Client: This site on the conjugal transfer protein TrbM mixes greasy side chains with acidic ones. How does a small helical binder cover the grease without burying a charge unpaired?

Consultant: That is the problem to follow. Every structure and binding effect we discuss is a prediction, not a measurement.

Client: The target sequence is: MKNTVITAVLLCAFAAGTAHAEEKADPNDPCVMVLCLAGKLDGSSPVECDPMYKSFMSIRKKNKHGFLPNHTADARKKKLNECPAADAGTVNKIISSFGRLKSF

The starting binder, our first parent sequence, is: MKKEELNELIKLILEAFDQLKKSEGGYEEEFKKIKKKLEEKTKSKWAIKMFEKFYKFFIKKKKKKNN

Backbone model:
Amino acid sequence: MKNTVITAVLLCAFAAGTAHAEEKADPNDPCVMVLCLAGKLDGSSPVECDPMYKSFMSIRKKNKHGFLPNHTADARKKKLNECPAADAGTVNKIISSFGRLKSF
Amino acid sequence: MKKEELNELIKLILEAFDQLKKSEGGYEEEFKKIKKKLEEKTKSKWAIKMFEKFYKFFIKKKKKKNN
């Protein structure tokens, strides 16, 4: 089997990727989420924020009757307020625009 | 990156964009000043890259409105 030689080449590529991965942001981090969503309000939506948009939208509340927009907005607001740097005005604008959505 | 460091950087970036949106010109000069301030606060290339990405969108939007 020649997998050992291919694995050695891939390990070198992983070392380069390891240096690259040092700078990745956690999509569930509330501060990064606020930054990305604040940018989206202003029409700035870099692809690096796509995981953060998905993470924000994955916060949902529902019951036996279906999706609960107001409970969802409250849960999303609570998540964003976990960031100490998030100004209340900015969080309120984000939630007013996006807090009750099922999807973008 | 440490959580406290990230919190400070996000605050600086958000405040920087509020200042840029209120300014009437000199965007490139203000961008360079803010970028230098971020570089003094952190070694995180991600935070600086994100600020640059948001600035590119901001400038594209300003140029389209001024046409």

The residues I edit are always the binder's. The first trial puts glutamate in place of Ile10, which touches target Cys31 and Leu35, and aspartate in place of Phe54, which covers target Leu35, Gly39, Ser44 and Pro46. What's the likely effect?

Consultant: Likely a large loss in binding, with no reliable docking. Either acid could be responsible, since both put charge against nonpolar surface.

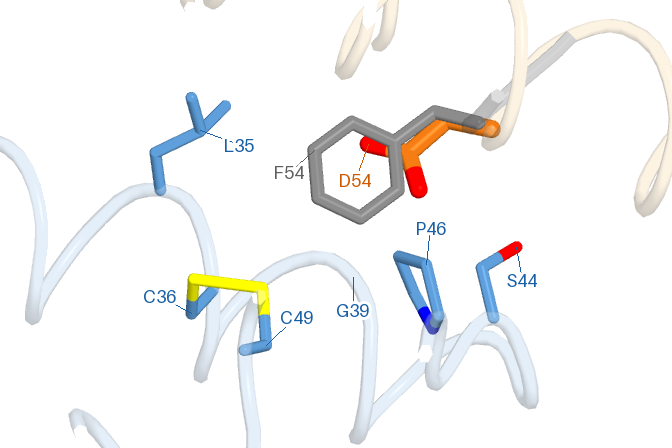
Aspartate in place of Phe54, overlaid on the parent's pose near target Leu35 and Pro46, with the old side chain gray, the new one orange and target residues blue. Only one of the repeated predictions is pictured each time, with dashes for its possible hydrogen bonds; the discussion ignores those that don't recur across predictions.

Client: Next is leucine in place of Trp46, which rests on target Ala25 and Val32, with isoleucine in place of Lys53, which lies along target Pro46 and pairs with Glu48. Does that weaken or strengthen the grip?

Consultant: It greatly weakens the predicted grip, and no dependable complex emerges. A broad ring and a salt bridge go together, so either might matter.

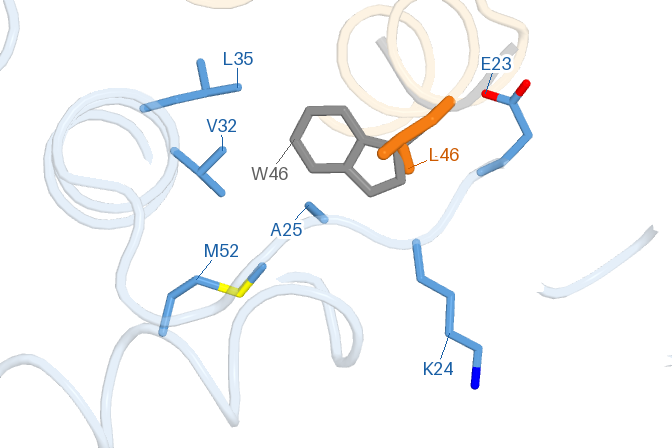
Leucine in place of Trp46, overlaid on the parent's pose near target Ala25 and Val32.

Client: Would you keep or drop phenylalanine in place of Trp46 alone, over that same patch?

Consultant: Drop it; predicted binding suffers and the placement is uncertain. The smaller ring probably covers too little.

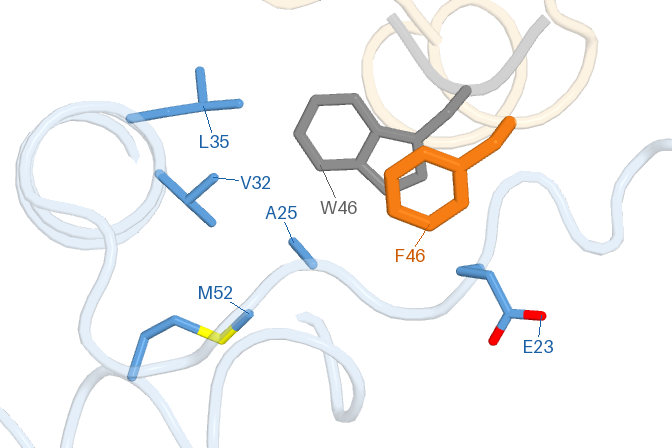
Phenylalanine in place of Trp46, near target Ala25, Val32 and Met52.

Client: What about arginine in place of Lys49, which has no lasting contact, plus histidine in place of Phe54, over target Leu35 and Pro46?

Consultant: Likely a gain, and this becomes the parent sequence. Arg49 forms salt bridges with target Glu22 and Glu48. His54 still packs, while hydrogen bonding to target Ser44 and the backbone of Leu35. Both plausibly satisfy polar groups, though their shares can't be separated.

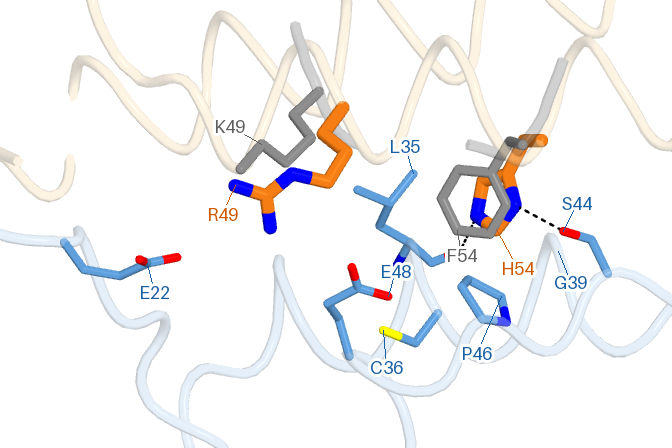
Histidine in place of Phe54 and arginine in place of Lys49, with target Glu22, Leu35, Ser44 and Glu48.

Client: Does the grip change with arginine in place of Leu6, which starts out against target Val32, and leucine in place of the hydrogen-bonding His54?

Consultant: It is predicted to weaken sharply, with no trustworthy pose. Leucine can't make those hydrogen bonds, and arginine brings charge to a greasy contact; both are suspects.

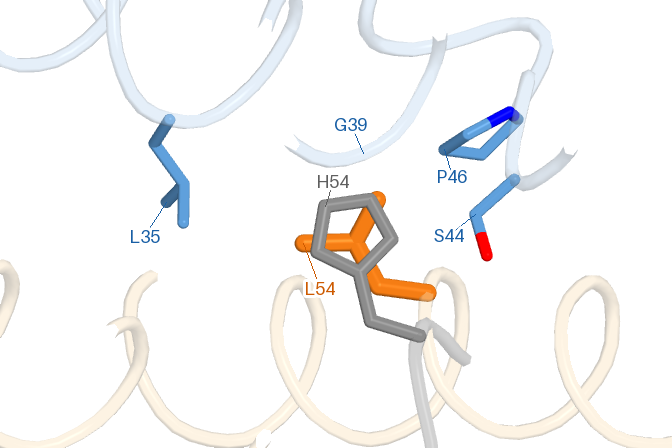
Leucine in place of His54, near target Leu35, Ser44 and Pro46.

Client: Keep or drop isoleucine in place of His54, along with isoleucine in place of Glu30, which has no stable target contact?

Consultant: Drop it; predicted binding suffers badly and docking is unresolved. I suspect position 54, where a branched chain replaces a flat ring, but the other edit could disturb the binder's second helix.

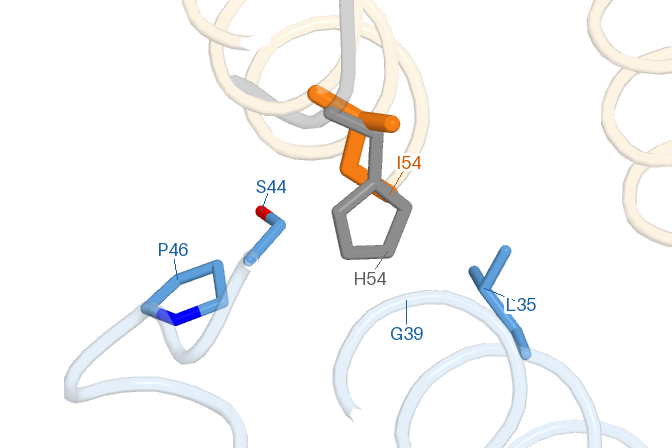
Isoleucine in place of His54, near target Leu35, Gly39 and Ser44.

Client: In this parent, Trp46 touches target Glu23, Ala25, Val32 and Leu35. What does phenylalanine in its place do here?

Consultant: Likely a loss. Phe46 holds Ala25 and Val32 and reaches target Met52, but leaves Glu23 and Leu35. Binder Ser44 also loses its hydrogen bond to Glu23. Tryptophan seems to span the patch better.

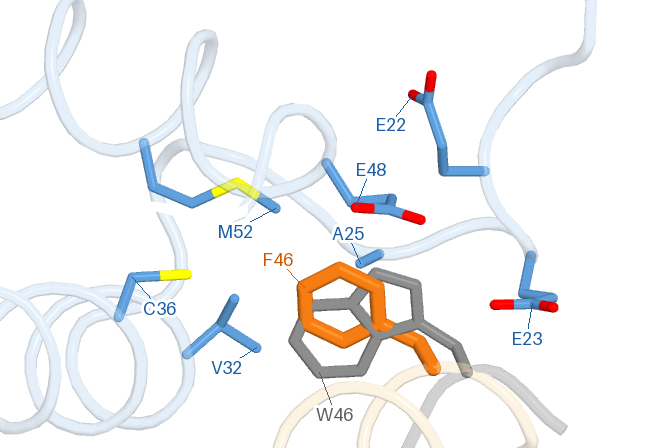
Phenylalanine in place of Trp46, with target Glu23, Ala25, Val32 and Met52.

Client: Does phenylalanine in place of Lys11, which leans on target Ala85, weaken or strengthen the grip?

Consultant: Neither; the modelled grip is essentially unchanged, so the parent stays. The ring touches only that same alanine, which presumably offers little more to bury.

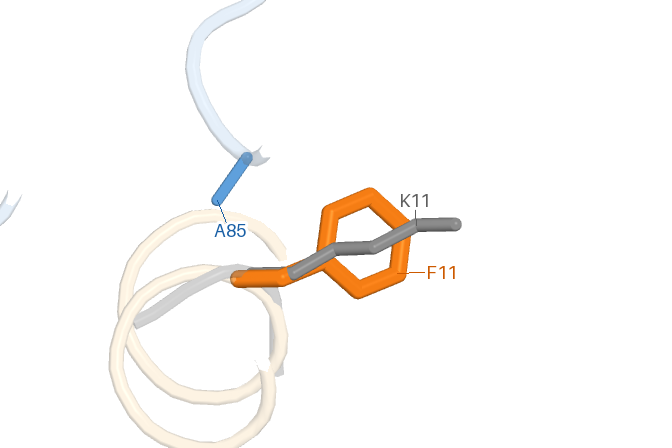
Phenylalanine in place of Lys11, beside target Ala85.

Client: Ile13 sits against target Leu35. Would you keep tryptophan in its place?

Consultant: Drop it; computed binding suffers. Trp13 retains Leu35 and adds target Ala38, and binder Trp46 gains contacts, but binder Ser44 loses its bond to target Glu23. The bulk may shift how the binder sits.

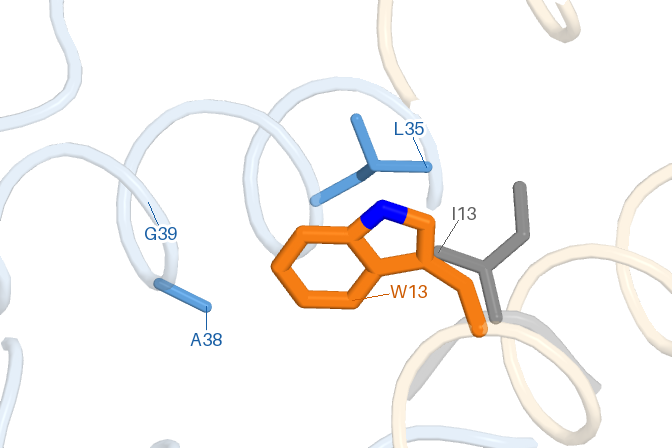
Tryptophan in place of Ile13, with target Leu35 and Ala38.

Client: And the likely effect of lysine in place of Ile13, facing the same leucine?

Consultant: Likely a large loss, with no convincing bound arrangement. Burying a charge against leucine is probably costly. Of the side chains tried here, compact and nonpolar suits best.

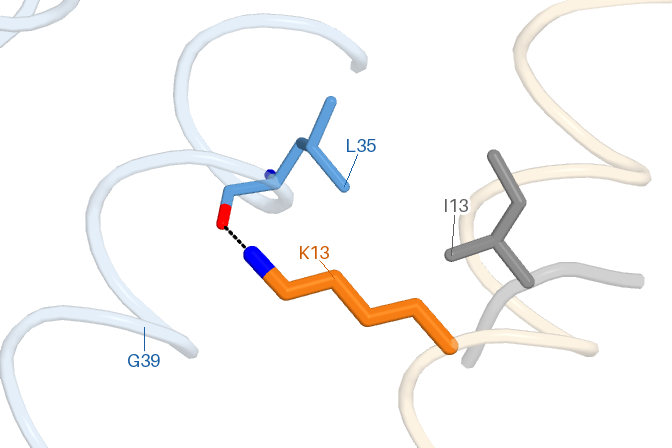
Lysine in place of Ile13, near target Leu35 and Gly39.

Client: Now isoleucine in place of Met50, which touches target Leu35 and Pro46, and tryptophan in place of His54, which bonds to target Leu35 and Ser44. Weaker or stronger?

Consultant: Neither, by prediction, and the parent stands. Ile50 keeps both contacts and adds target Glu48. Trp54 gives up histidine's hydrogen bonds but makes one to target Asp42 and spreads over Ala38 and Gly39. One polar ring may substitute for another, unless the edits offset each other.

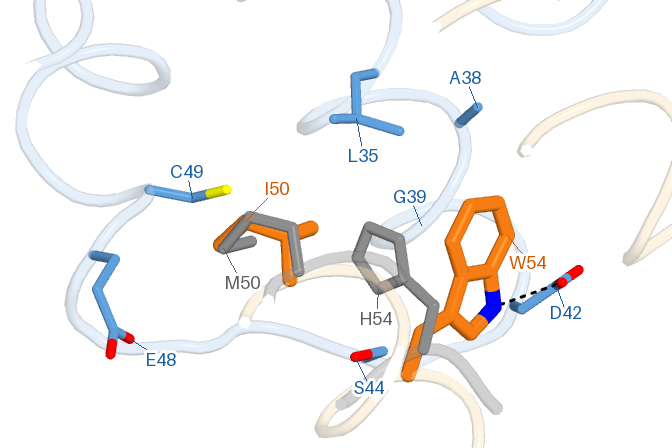
Tryptophan in place of His54 and isoleucine in place of Met50, with target Leu35, Asp42 and Glu48.

Client: Keep or drop glutamate in place of Lys3, which grazes target Asp29, with histidine in place of Phe57, which lies on target Gly43 and Ser44?

Consultant: Drop it; expected binding suffers. His57 keeps that packing and hydrogen bonds to the Gly43 backbone, but Glu3 has no persistent contact, and binder Ser44 lets go of target Glu23. Repulsion from Asp29 or the cost of drying a polar ring could outweigh the new bond.

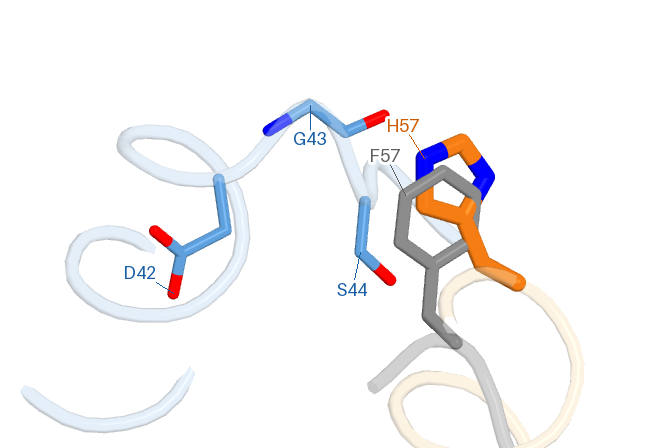
Histidine in place of Phe57, with target Gly43 and Ser44.

Client: Neither Lys43 nor Phe58 holds a regular target contact. What do you expect from glutamate in place of Lys43 and leucine in place of Phe58?

Consultant: Likely a gain, and both edits enter the parent sequence. Leu58 packs against target Asp42, while Glu43 only brushes target Glu23. Binder Phe17 now reaches target Leu35, and binder Trp46 adds Cys36 and Met52. Leucine may let the helices settle closer, though neither edit is isolated.

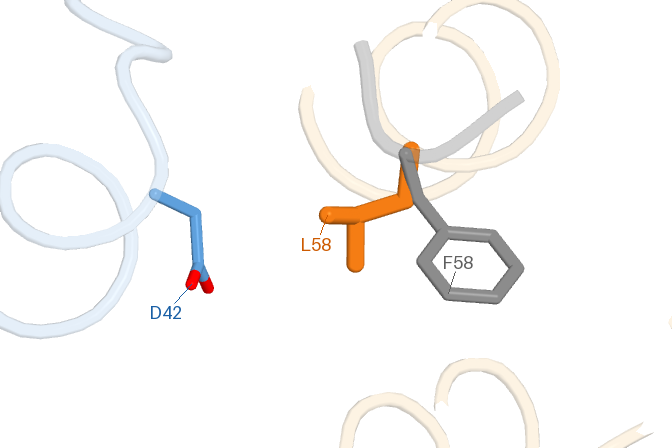
Leucine in place of Phe58, beside target Asp42.

Client: Does methionine in place of Phe17, now on target Leu35, weaken or strengthen the grip?

Consultant: It strengthens the predicted grip and is carried forward. Met17 merely skims target Leu35, Gly39 and Asp42. However, binder Lys21 now packs on Asp42, and binder His54 regains its packing and backbone hydrogen bond with Leu35. A flexible chain probably leaves its neighbours room.

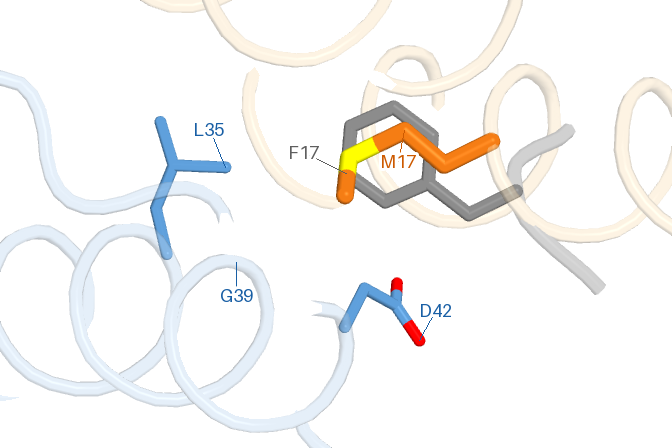
Methionine in place of Phe17, near target Leu35, Gly39 and Asp42.

Client: Would you keep lysine in place of Arg49, currently paired with target Glu23 and lying on Glu48, together with phenylalanine in place of Leu58, on target Asp42?

Consultant: Drop it; modelled binding suffers heavily. Lys49 pairs with Glu48 instead, and Phe58 loses Asp42. Binder Asn7 and Ile10 also slip off target Pro84 and Ala85, respectively. Both edits undo earlier ones, and either might unseat the binder.

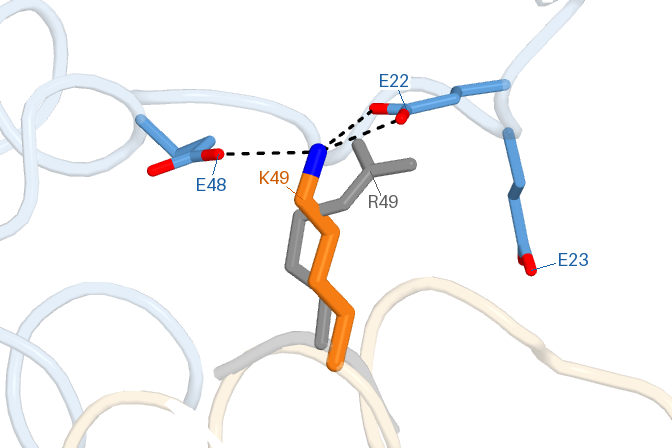
Lysine in place of Arg49, with target Glu22, Glu23 and Glu48.

Client: What's the likely effect of valine in place of Met50, which spans target Leu35, Pro46 and Glu48, plus tyrosine in place of Leu58, on target Asp42?

Consultant: Likely a loss. Val50 touches target Leu35 and Cys49 but no longer Pro46 or Glu48, and Tyr58 finds no regular partner. The same Pro84 and Ala85 contacts disappear. Valine may be too short, or a ring at 58 may again fit poorly.

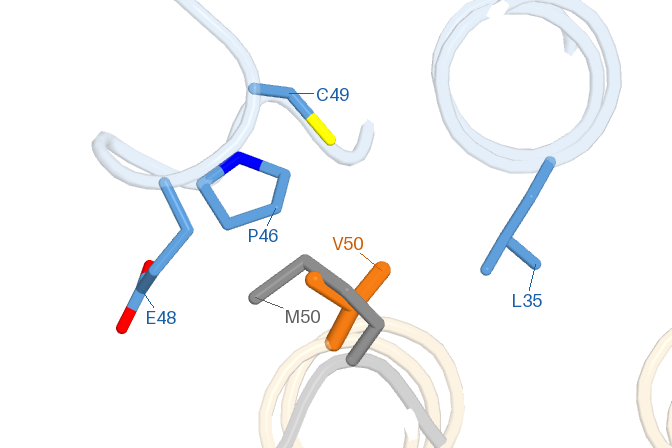
Valine in place of Met50, with target Leu35, Pro46, Glu48 and Cys49.

Client: Trp46 now covers target Ala25, Val32, Leu35 and Met52. Is the grip weaker or stronger with phenylalanine in its place?

Consultant: Weaker, the prediction says. Phe46 trades Leu35 for target Glu48, and binder His54 stops packing on Leu35 too. The larger ring apparently helps keep that leucine enclosed.

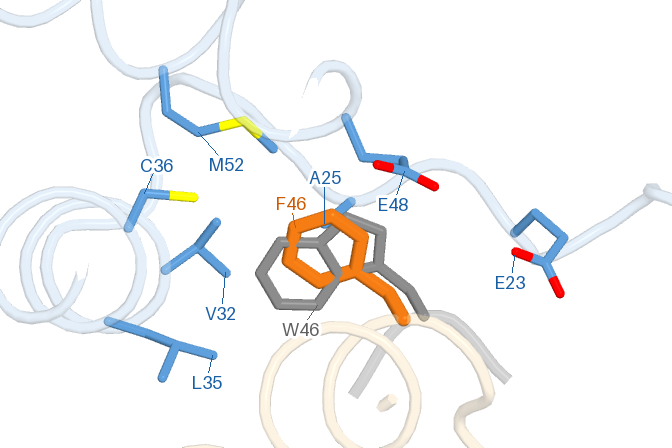
Phenylalanine in place of Trp46, with target Val32, Leu35, Glu48 and Met52.

Client: Asn7 touches target Pro84 and hydrogen bonds to the Ala85 backbone, while Lys53 touches target Pro46 and pairs with Glu48. Keep or drop glycine in place of Asn7 with alanine in place of Lys53?

Consultant: Drop it; predicted binding suffers. Gly7 only skims target Cys31 and Ala85, and Ala53 retains just Pro46. Losing either polar link could explain it, and glycine may also loosen the helix.

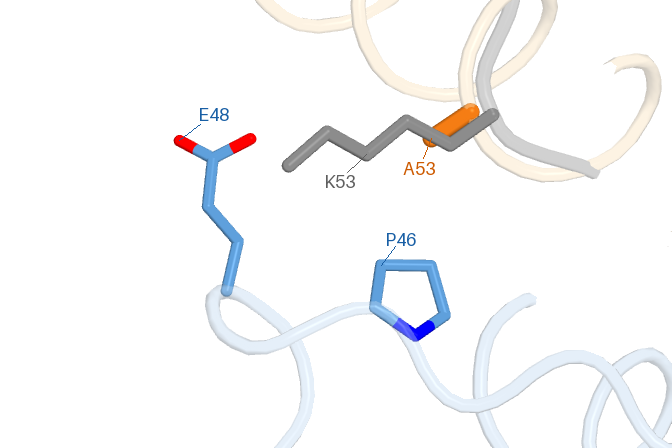
Alanine in place of Lys53, with target Pro46 and Glu48.

Client: What about methionine in place of Ala47, which makes no sustained target contact?

Consultant: Likely a gain, so it is carried forward. Met47 only just reaches target Leu35, too little to explain the result. It may fill space within the binder.

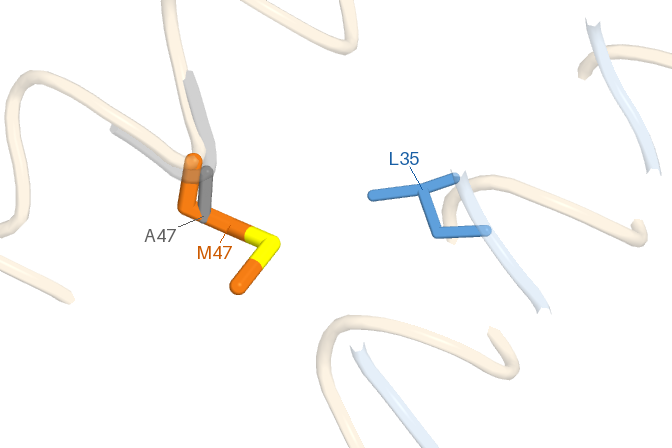
Methionine in place of Ala47, near target Leu35.

Client: Which design is best overall?

Consultant: That last one, predicted to bind far better than the start, with a confidently modelled interface. It carries Met17, Glu43, Met47, Arg49, His54 and Leu58: MKKEELNELIKLILEAMDQLKKSEGGYEEEFKKIKKKLEEKTESKWMIRMFEKHYKFLIKKKKKKNN

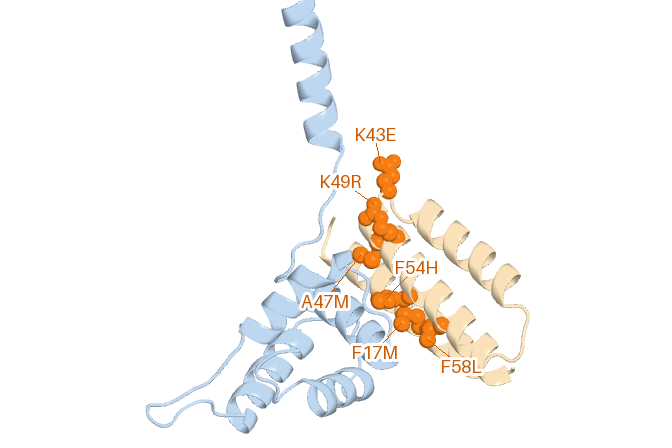
The final complex, with the target pale blue, the binder pale orange and side chains that differ from the start as orange spheres.

Client: So what does this target want from a binder?

Consultant: The predictions favor a nonpolar enclosure around target Leu35, built from binder Ile10, Ile13, Trp46 and Met50. Single edits support tryptophan at 46, compact isoleucine at 13, and methionine at 17 and 47 nearby. Position 54 appears to suit a ring, particularly one that can hydrogen bond, although it was never edited alone.

Around that centre, the favored design meets target Glu48 with Arg49 and Lys53, and target Asp42 with Lys21, Leu58 and Lys61. Binder Asn7 bonds to the backbone of target Ala85, binder Ser44 bonds to target Glu23, and Phe57 covers the loop at target Gly43.

The predictions argue against charge facing Leu35, a smaller side chain at 46 and a bulky one at 13. On paired edits only, they also disfavor aliphatic chains at 54, aromatic rings at 58 and stripping away the polar links at the rim.